# Antibody variants against toxin HigB-1

This site on the bacterial toxin HigB-1 mixes long, positively charged side chains with polar and hydrophobic ones, spread over helices, strands and loops. An antibody Fv that covers it has to fit an uneven surface and repay the cost of stripping water from charged groups. All structures and binding outcomes here are computed predictions rather than measurements.

Target sequence: MIESFACKRTQRLFEGAGCSNSFRAFRRQAERKLQLLDSATTLDFLRSPPGNRLEALRGDRQGQYSIRINDQWRICFRFENGAAFDVEIVDYH

Starting Fv: VH: QVQLQQSGPRLVRPSQTLSLTCAISGDLIDSLFVEWSWIRQSPSRGLEWLGRTDVSIRWDNDYAVSVKSRITVNPDTSRNQFTLQLNSVTPEDTALYYCARKNDNDPDSDIWGQGTLVTVSS VL: QSALTQPASVSGSPGQSITISCTGTSSDVKGLYYLSWYQQHPDKAPKVLLYEVKERASGVSSRFSGSKSGNTASLTISGLQAEDQADYHCSSVDDDGLWVFGGGTKLTVL

Predicted structure:
Amino acid sequence: MIESFACKRTQRLFEGAGCSNSFRAFRRQAERKLQLLDSATTLDFLRSPPGNRLEALRGDRQGQYSIRINDQWRICFRFENGAAFDVEIVDYH
Amino acid sequence: QVQLQQSGPRLVRPSQTLSLTCAISGDLIDSLFVEWSWIRQSPSRGLEWLGRTDVSIRWDNDYAVSVKSRITVNPDTSRNQFTLQLNSVTPEDTALYYCARKNDNDPDSDIWGQGTLVTVSS
Amino acid sequence: QSALTQPASVSGSPGQSITISCTGTSSDVKGLYYLSWYQQHPDKAPKVLLYEVKERASGVSSRFSGSKSGNTASLTISGLQAEDQADYHCSSVDDDGLWVFGGGTKLTVL
């Protein structure tokens, strides 16, 4: 379950309240990945399909994970006690 | 095993509405993480995606620009099927029509119907 | 015209490697997002080979591989076999999130 967002654009997209222009080309893919994240109760759930490329992040984002939307964009989050926190769509080029 | 079975008329007159049905077995139309699409194929234009419906995006359907003014894709959860309606058809709409399921979380779930050749002529 | 350009045909001999290109020709498809490759034999529906540029669908031989450079994606078939003779289609997503297909490529195995 998603419990919090770090990004208002990401939150609005998840809640059906609108899509920023920067997300338009992958809006539907991002919405589906957010729904996947909301349904997850374990990190292992997010390893499928392999195209998610679940990754533990380092450096400035240590303690976070990401799943892939496409070659450029990812969803970053913390995952604790079966829930996702600080969820945001990030330009990851 | 998931199967998509298409039905509908194979001959439609110009200016009328083309209506096709895709019946789903082995899955539910309101399954999360899947999208349900119509695609057509003709020798002159190849494959053309037409539109989709998806419960994961609250049935907020998307349509190809080329047909957006004439198309509706309707999910029907009570019959576990979805339909294509294409209004005001012309001979340029003659094509082999497919319905398809795609699941981003299961790459093995890309299932296509058998295809329906629809001819638009007088 | 199609926003994704493929060669109309390619040919190869058994055992060779061949490459089919798919180029985003308009600004609306420059990212080649969700680039997929489909194989279609005569009188059959298309079947997904690769998704997200290089990920193979279940049961697809490792002879099929994909790559992307700039606005061009490539499908490479190594160890070409007679049963690889088919039509090959690429697809992507445009800047409005709408699916687009390439014009298709007929592969002939000589």

HC and LC mark the antibody's heavy and light chains, and residues without either label belong to the target. Numbering is sequential along each chain, not by an antibody scheme. Each mutant is made from, and compared with, the parent sequence, meaning the best design up to that point.

Mutant 1. LC Y33W changes a CDR-L1 tyrosine that rests against target A25 and N70 and hydrogen-bonds to Q72. Per the model, it probably enhances recognition of the target greatly. The tryptophan gives up the hydrogen bond but lies against F26, N70, Q72 and W73. Its broader ring likely suits a patch with two aromatic residues, burying enough surface to outweigh the lost bond. LC W33 joins the parent sequence.

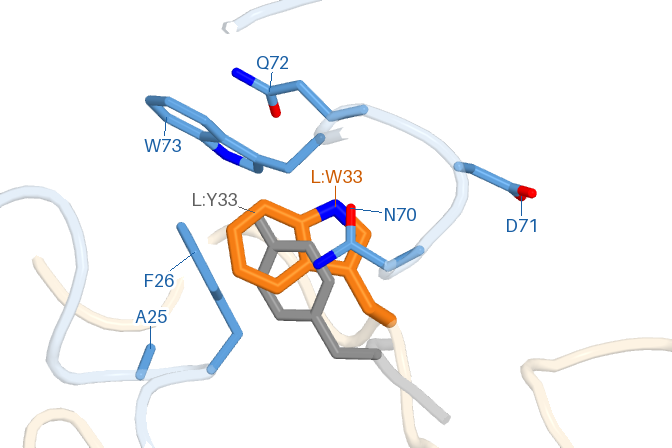
LC Y33W beside target A25, F26, N70, Q72 and W73, with the old side chain gray, the new one orange and target residues blue. Here and below, any dashes link polar atoms that lie close in one sampled model; the text goes by what most predictions agree on, which may be fewer bonds.

Mutant 2. LC E52Y replaces a CDR-L2 glutamate that forms a salt bridge with target R68. The predicted effect on binding is detrimental. The tyrosine finds no lasting partner, and although LC Y34 gains a contact with N70, that apparently does not repay the lost charge pair. The glutamate stays.

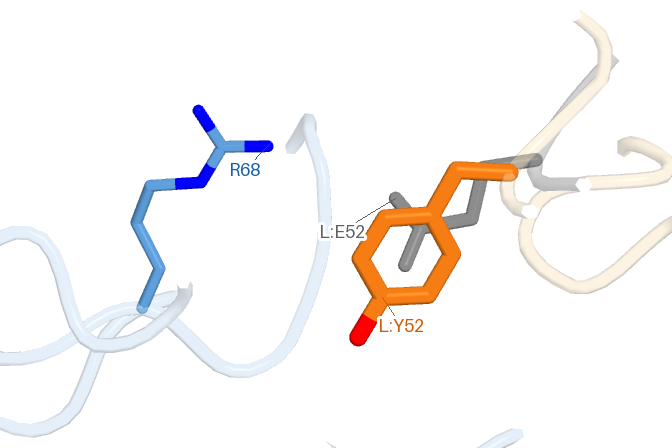
LC E52Y beside target R68.

Mutant 3. LC G97K adds a long, positive side chain in CDR-L3, where glycine only grazes target R24 and A25. This variant is predicted to be a much worse binder than the parent sequence. The antibody shifts on the target, and the lysine pairs with E31 while lying against R27 and R28. Repulsion from R27 and the loss of HC I57's contacts with R28 and E31 plausibly outweigh the new salt bridges. The change is dropped.

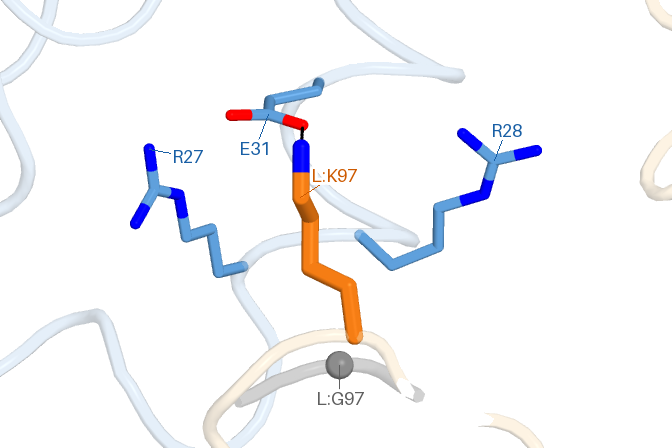
LC G97K near target R27, R28 and E31, with the old binder laid onto the new pose.

Mutant 4. HC F33H/LC D96E alters a CDR-H1 phenylalanine that touches target L36 and a CDR-L3 aspartate paired with R24. Modelled binding is far worse than that of the parent sequence. The complex cannot be placed reliably, so there are no new contacts to read. A more polar ring beside leucine or a longer acid beside arginine could be responsible, but the two cannot be separated. Neither is kept.

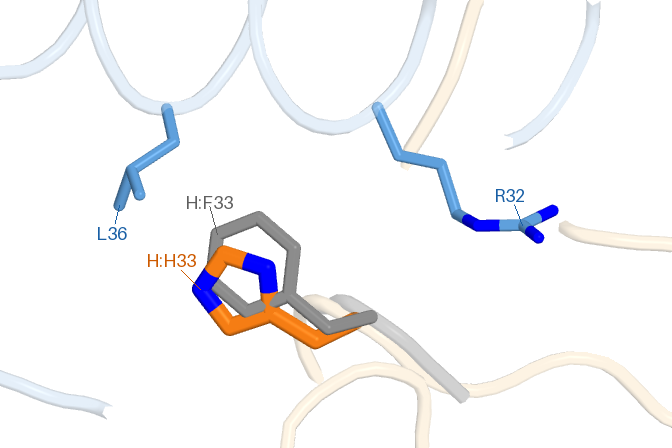
HC F33H near target R32 and L36, with the variant laid onto the earlier design's pose.

Mutant 5. HC F33V/LC Y34K changes the same phenylalanine on L36, along with a CDR-L1 tyrosine that touches target Q29 and hydrogen-bonds to the I69 backbone. My expectation from the model is that the pair weakens binding severely. Again, no dependable arrangement emerges. Removing two rings and adding positive charge near a basic surface are both plausible costs, and the parent sequence stands.

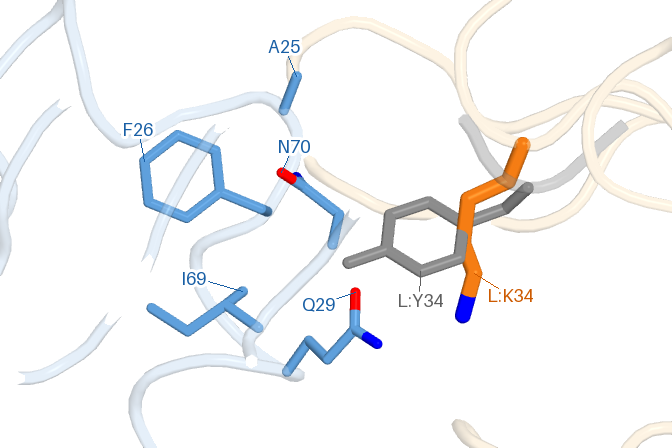
LC Y34K with target A25, F26, Q29, I69 and N70.

Mutant 6. LC E52W puts tryptophan in place of the glutamate paired with target R68. Per the model, it probably impairs recognition badly. The ring merely brushes G51 and R53, and HC D60 loses its salt bridge to R27. As with tyrosine, an aromatic side chain seems to sacrifice the charge pair without finding a surface to cover. It is not retained.

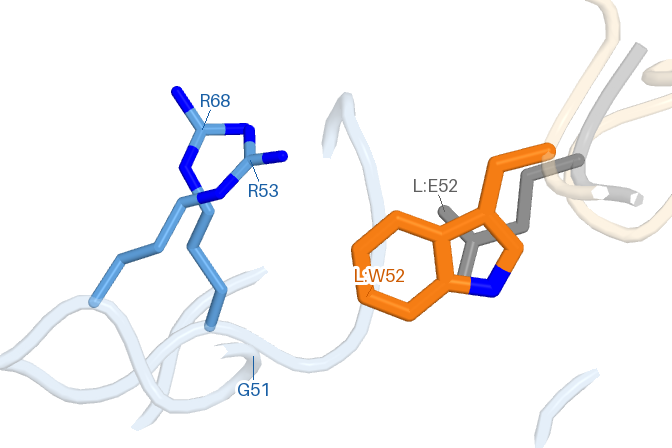
LC E52W with target G51, R53 and R68.

Mutant 7. HC D60E lengthens a CDR-H2 acid that forms salt bridges with target R27 and R28, plus a backbone hydrogen bond to R28. The computed effect on binding is unfavorable. Glutamate keeps the hydrogen bond but loses both salt bridges. Since the charge is unchanged, the extra methylene probably carries the carboxylate out of position. Aspartate remains.

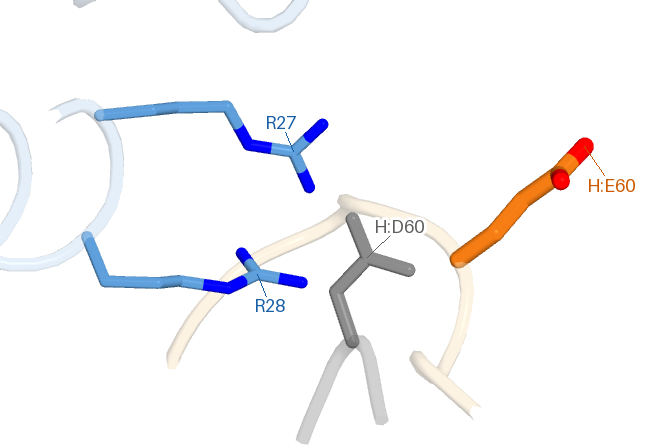
HC D60E beside target R27 and R28.

Mutant 8. HC F33L/N105S changes the CDR-H1 phenylalanine on target L36 and a CDR-H3 asparagine against P49. The variant is predicted to be a better binder than the parent sequence. Leucine contacts R32, K33, L36 and P49, while serine keeps P49 and adds a hydrogen bond to K33. The branched leucine may nestle among the hydrocarbon stems of the basic residues more easily than a flat ring, though either change could supply the gain. Both are carried forward, despite the loss of HC D60's bridge to R27.

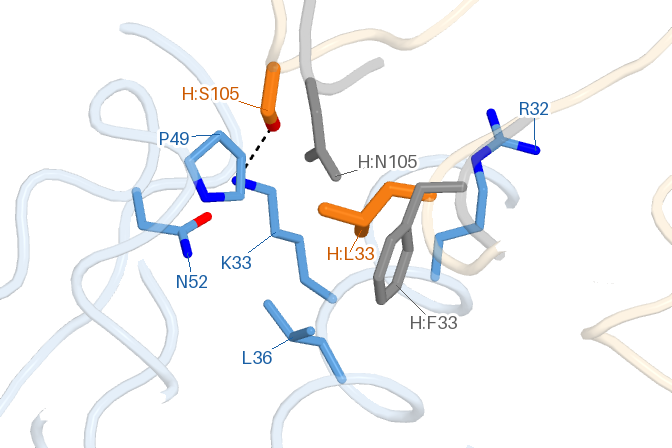
HC F33L/N105S with target R32, K33, L36 and P49.

Mutant 9. LC Y34Q replaces the tyrosine that now lies against target F26, Q29 and N70 and bonds to the I69 backbone. Predicted binding is worse than that of the parent sequence. Glutamine retains only Q29, and neighboring LC W33 loses touch with F26. This suggests that the tyrosine both makes its own contacts and supports the tryptophan. It stays in place.

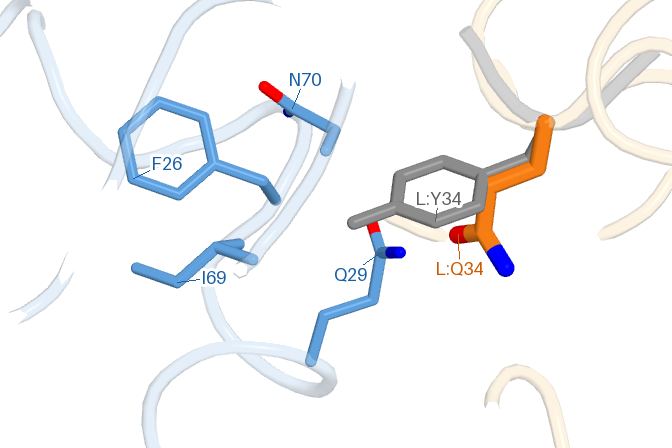
LC Y34Q with target F26, Q29, I69 and N70.

Mutant 10. HC V34E introduces an acid in CDR-H1, where valine hardly reaches target R32. Going by the model, my guess is that it weakens binding sharply. Glutamate engages R32 no better, while HC I57 loses E31 and HC D60 loses its hydrogen bond to R28. Other contacts form, so the cause is unclear, but a charge here may disturb the antibody's own packing. Valine is kept.

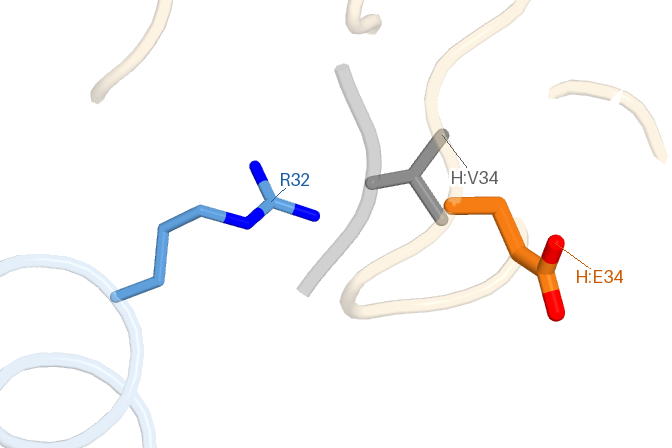
HC V34E near target R32.

Mutant 11. LC W33D swaps the tryptophan on target F26, N70, Q72 and W73 for a small acid. Per the model, this probably impairs recognition severely. Aspartate makes no persistent contact with the target. However basic the site is overall, this patch appears to call for a broad ring, and tryptophan remains.

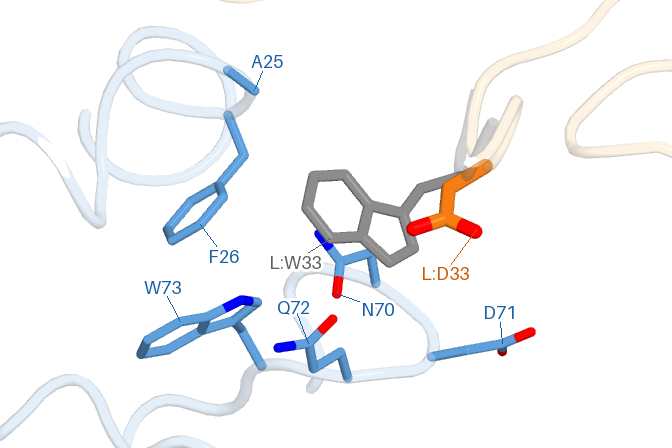
LC W33D with target F26, N70, D71, Q72 and W73.

Mutant 12. HC D104S/LC Y34F changes a CDR-H3 aspartate that hydrogen-bonds to target Q29 and pairs with R32, and removes the tyrosine hydroxyl bonded to the I69 backbone. The predicted effect is strongly detrimental. Serine scarcely meets Q29, while phenylalanine preserves the contacts with F26, Q29 and N70 but cannot make the hydrogen bond. Lost polar interactions are the likely cause, with each change's share unknown. Both are discarded.

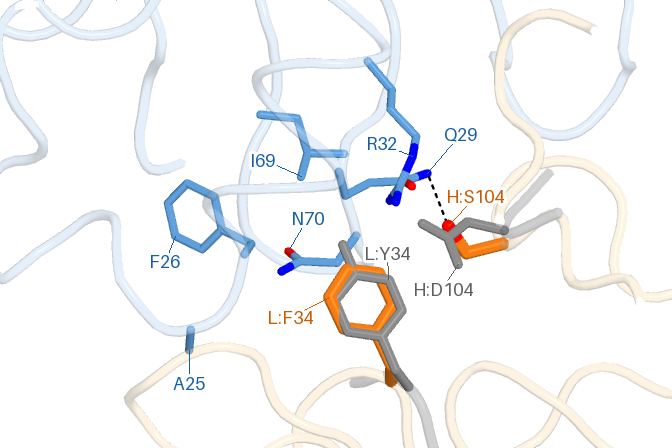
HC D104S/LC Y34F with target F26, Q29, R32, I69 and N70.

Mutant 13. LC Y34S puts a short, hydroxyl-bearing side chain where tyrosine contacts target F26, Q29, I69 and N70. This variant is modelled as a far worse binder than the parent sequence. Serine only skims Q29, and LC W33 again loses F26. A hydroxyl seems of little use without the ring that carries it to I69, and shorter reach may explain why serine fares worse than glutamine. Tyrosine stays.

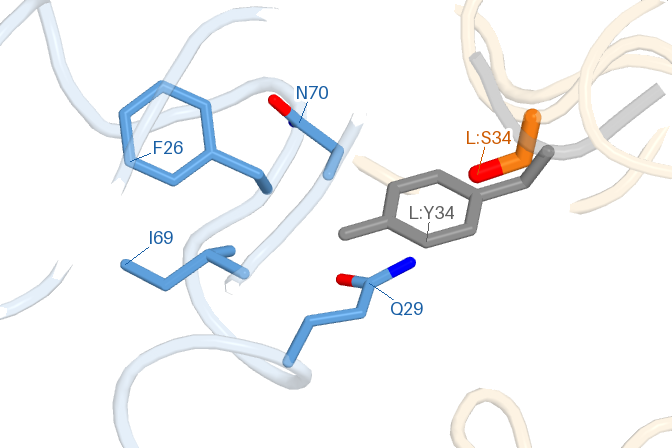
LC Y34S with target F26, Q29, I69 and N70.

Mutant 14. LC E52Y recurs in the current parent sequence, where the glutamate pairs with target R68 but also sits near the acidic D71. Computed binding is worse than that of the parent sequence. Tyrosine makes only glancing contact with G51. The salt bridge is apparently worth more than any relief from repulsion by D71, so glutamate is retained.

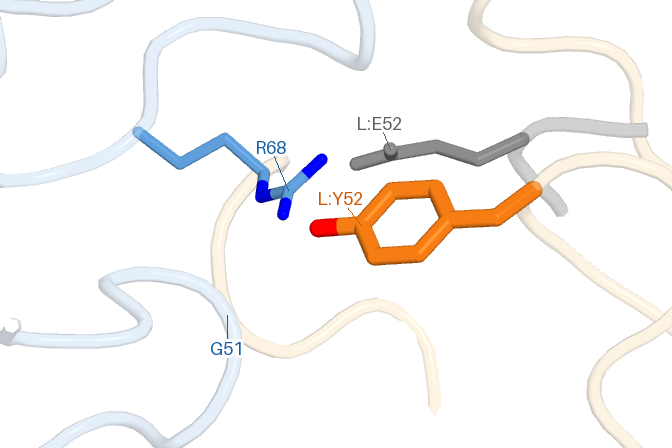
LC E52Y with target G51 and R68.

Mutant 15. HC W59G removes a CDR-H2 tryptophan side chain that lies against target E15, G16 and E31. My reading of the prediction is that it strengthens binding greatly. Glycine itself just brushes R28 and E31, but adjacent HC R58 now settles against E15, while HC S105 loses P49. These contacts hardly explain so large a gain. Perhaps the bulky ring was crowding the loop, or glycine permits a more relaxed backbone. HC G59 enters the parent sequence.

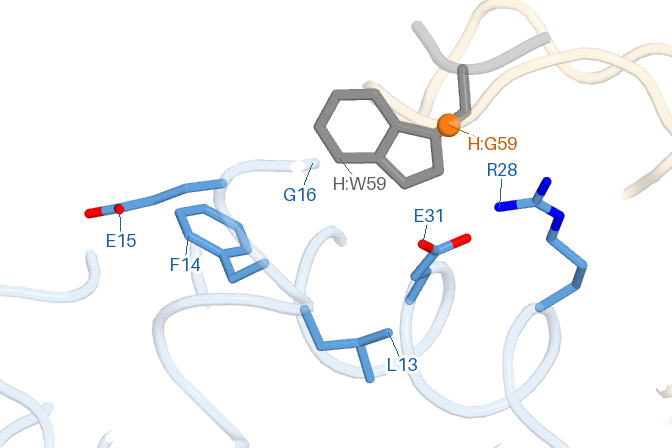
HC W59G with target F14, E15, G16, R28 and E31.

Mutant 16. HC L33W/S105Q enlarges both the leucine among target R32, K33, L36 and P49 and the serine bonded to K33. Per the model, the pair probably impairs recognition greatly. Tryptophan makes a backbone hydrogen bond to R32 but packs only against L36. Glutamine keeps the K33 bond and adds one to the I69 backbone, while HC D60 loses its bond to R28. Extra bulk may spoil the fit despite the new bonds, though neither change is tested alone. Both are dropped.

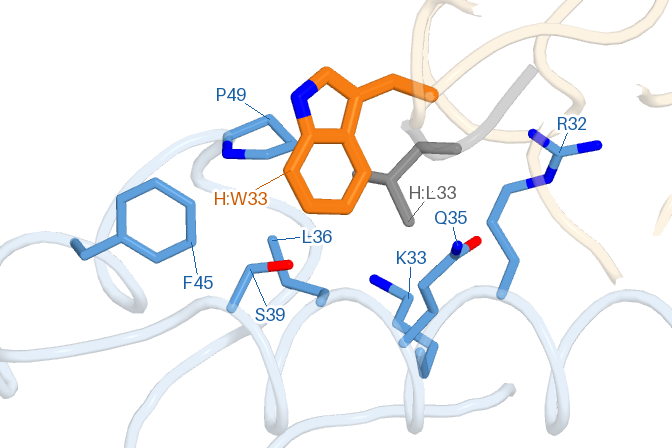
HC L33W with target R32, K33, L36, F45 and P49.

Mutant 17. HC K102E reverses the charge of a CDR-H3 lysine that has no regular contact with the target. The predicted effect on binding is severely detrimental. The model gives no trustworthy complex, so contacts offer no explanation. The lysine may help to shape a loop already rich in aspartates, which another acid could unsettle. It is left as it was.

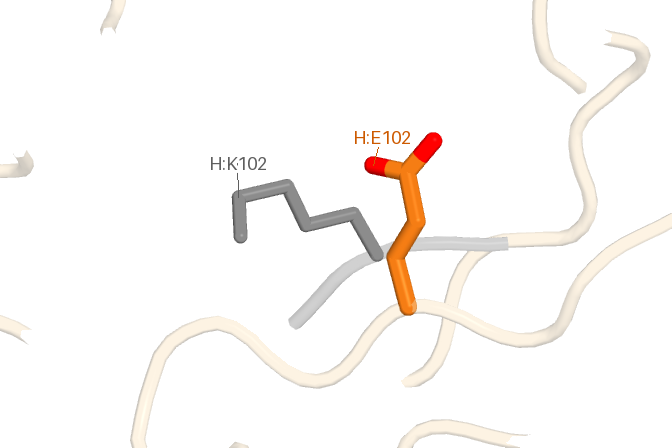
HC K102E, with no target residue close enough to be drawn.

Mutant 18. HC L33F/LC W33Y restores two starting residues, replacing the leucine on target R32, K33, L36 and P49 and the tryptophan on F26, N70, Q72 and W73. The variant is predicted to be a much worse binder than the parent sequence. Phenylalanine reaches only L36 and P49, and tyrosine hydrogen-bonds to Q72 and W73 but misses F26. Poorer packing at both positions is plausible, and mutant 1 independently supports a cost from the LC change. Neither is adopted.

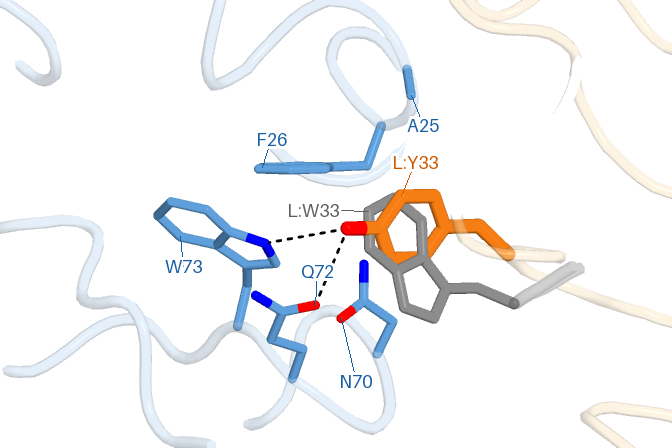
LC W33Y with target A25, F26, N70, Q72 and W73.

The best design overall is mutant 15, which carries HC F33L/N105S/W59G and LC Y33W. Its interface is confidently modelled, and it is predicted to bind far better than the start.

Final Fv: VH: QVQLQQSGPRLVRPSQTLSLTCAISGDLIDSLLVEWSWIRQSPSRGLEWLGRTDVSIRGDNDYAVSVKSRITVNPDTSRNQFTLQLNSVTPEDTALYYCARKNDSDPDSDIWGQGTLVTVSS VL: QSALTQPASVSGSPGQSITISCTGTSSDVKGLWYLSWYQQHPDKAPKVLLYEVKERASGVSSRFSGSKSGNTASLTISGLQAEDQADYHCSSVDDDGLWVFGGGTKLTVL

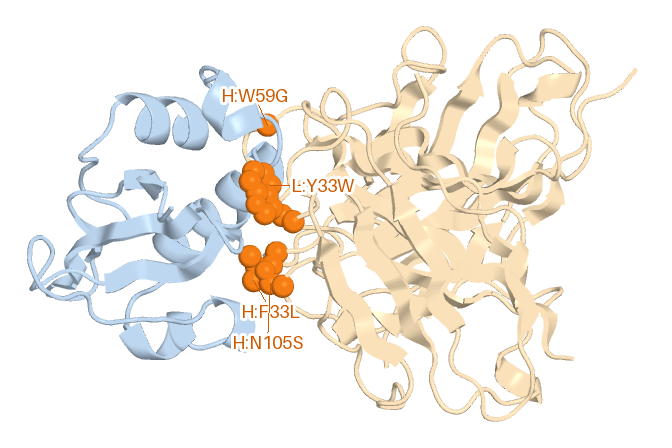
The whole final complex, with the target pale blue, the binder pale orange and side chains that differ from the start as orange spheres.

Against this target, the predictions favor an aromatic pair in CDR-L1. LC W33 covers target F26, N70, Q72 and W73, and LC Y34 packs alongside it while bonding to the I69 backbone. On the heavy chain, they favor medium-sized, aliphatic HC L33 among R32, K33, L36 and P49, together with small, polar HC S105 at K33, although these two are supported only as a pair. At HC 59, glycine is strongly preferred to tryptophan.

The predictions also favor acids placed precisely against the target's arginines. LC E52 at R68 has the most direct support, and HC D60, beside R28, does better than the longer glutamate. In the final model, HC E35 and HC D54 pair with R32, HC D62 with R28 and LC D96 with R24, while HC D104 bonds to Q29, but none of these is changed on its own.

The changes to avoid, by these predictions, are shrinking the CDR-L1 aromatics, trading LC E52 for a ring and putting lysine at LC 97 beside R27. Adding acids merely because the site is basic is also disfavored: HC V34 and HC K102 make little or no contact with the target, yet glutamate at either position is predicted to weaken binding greatly.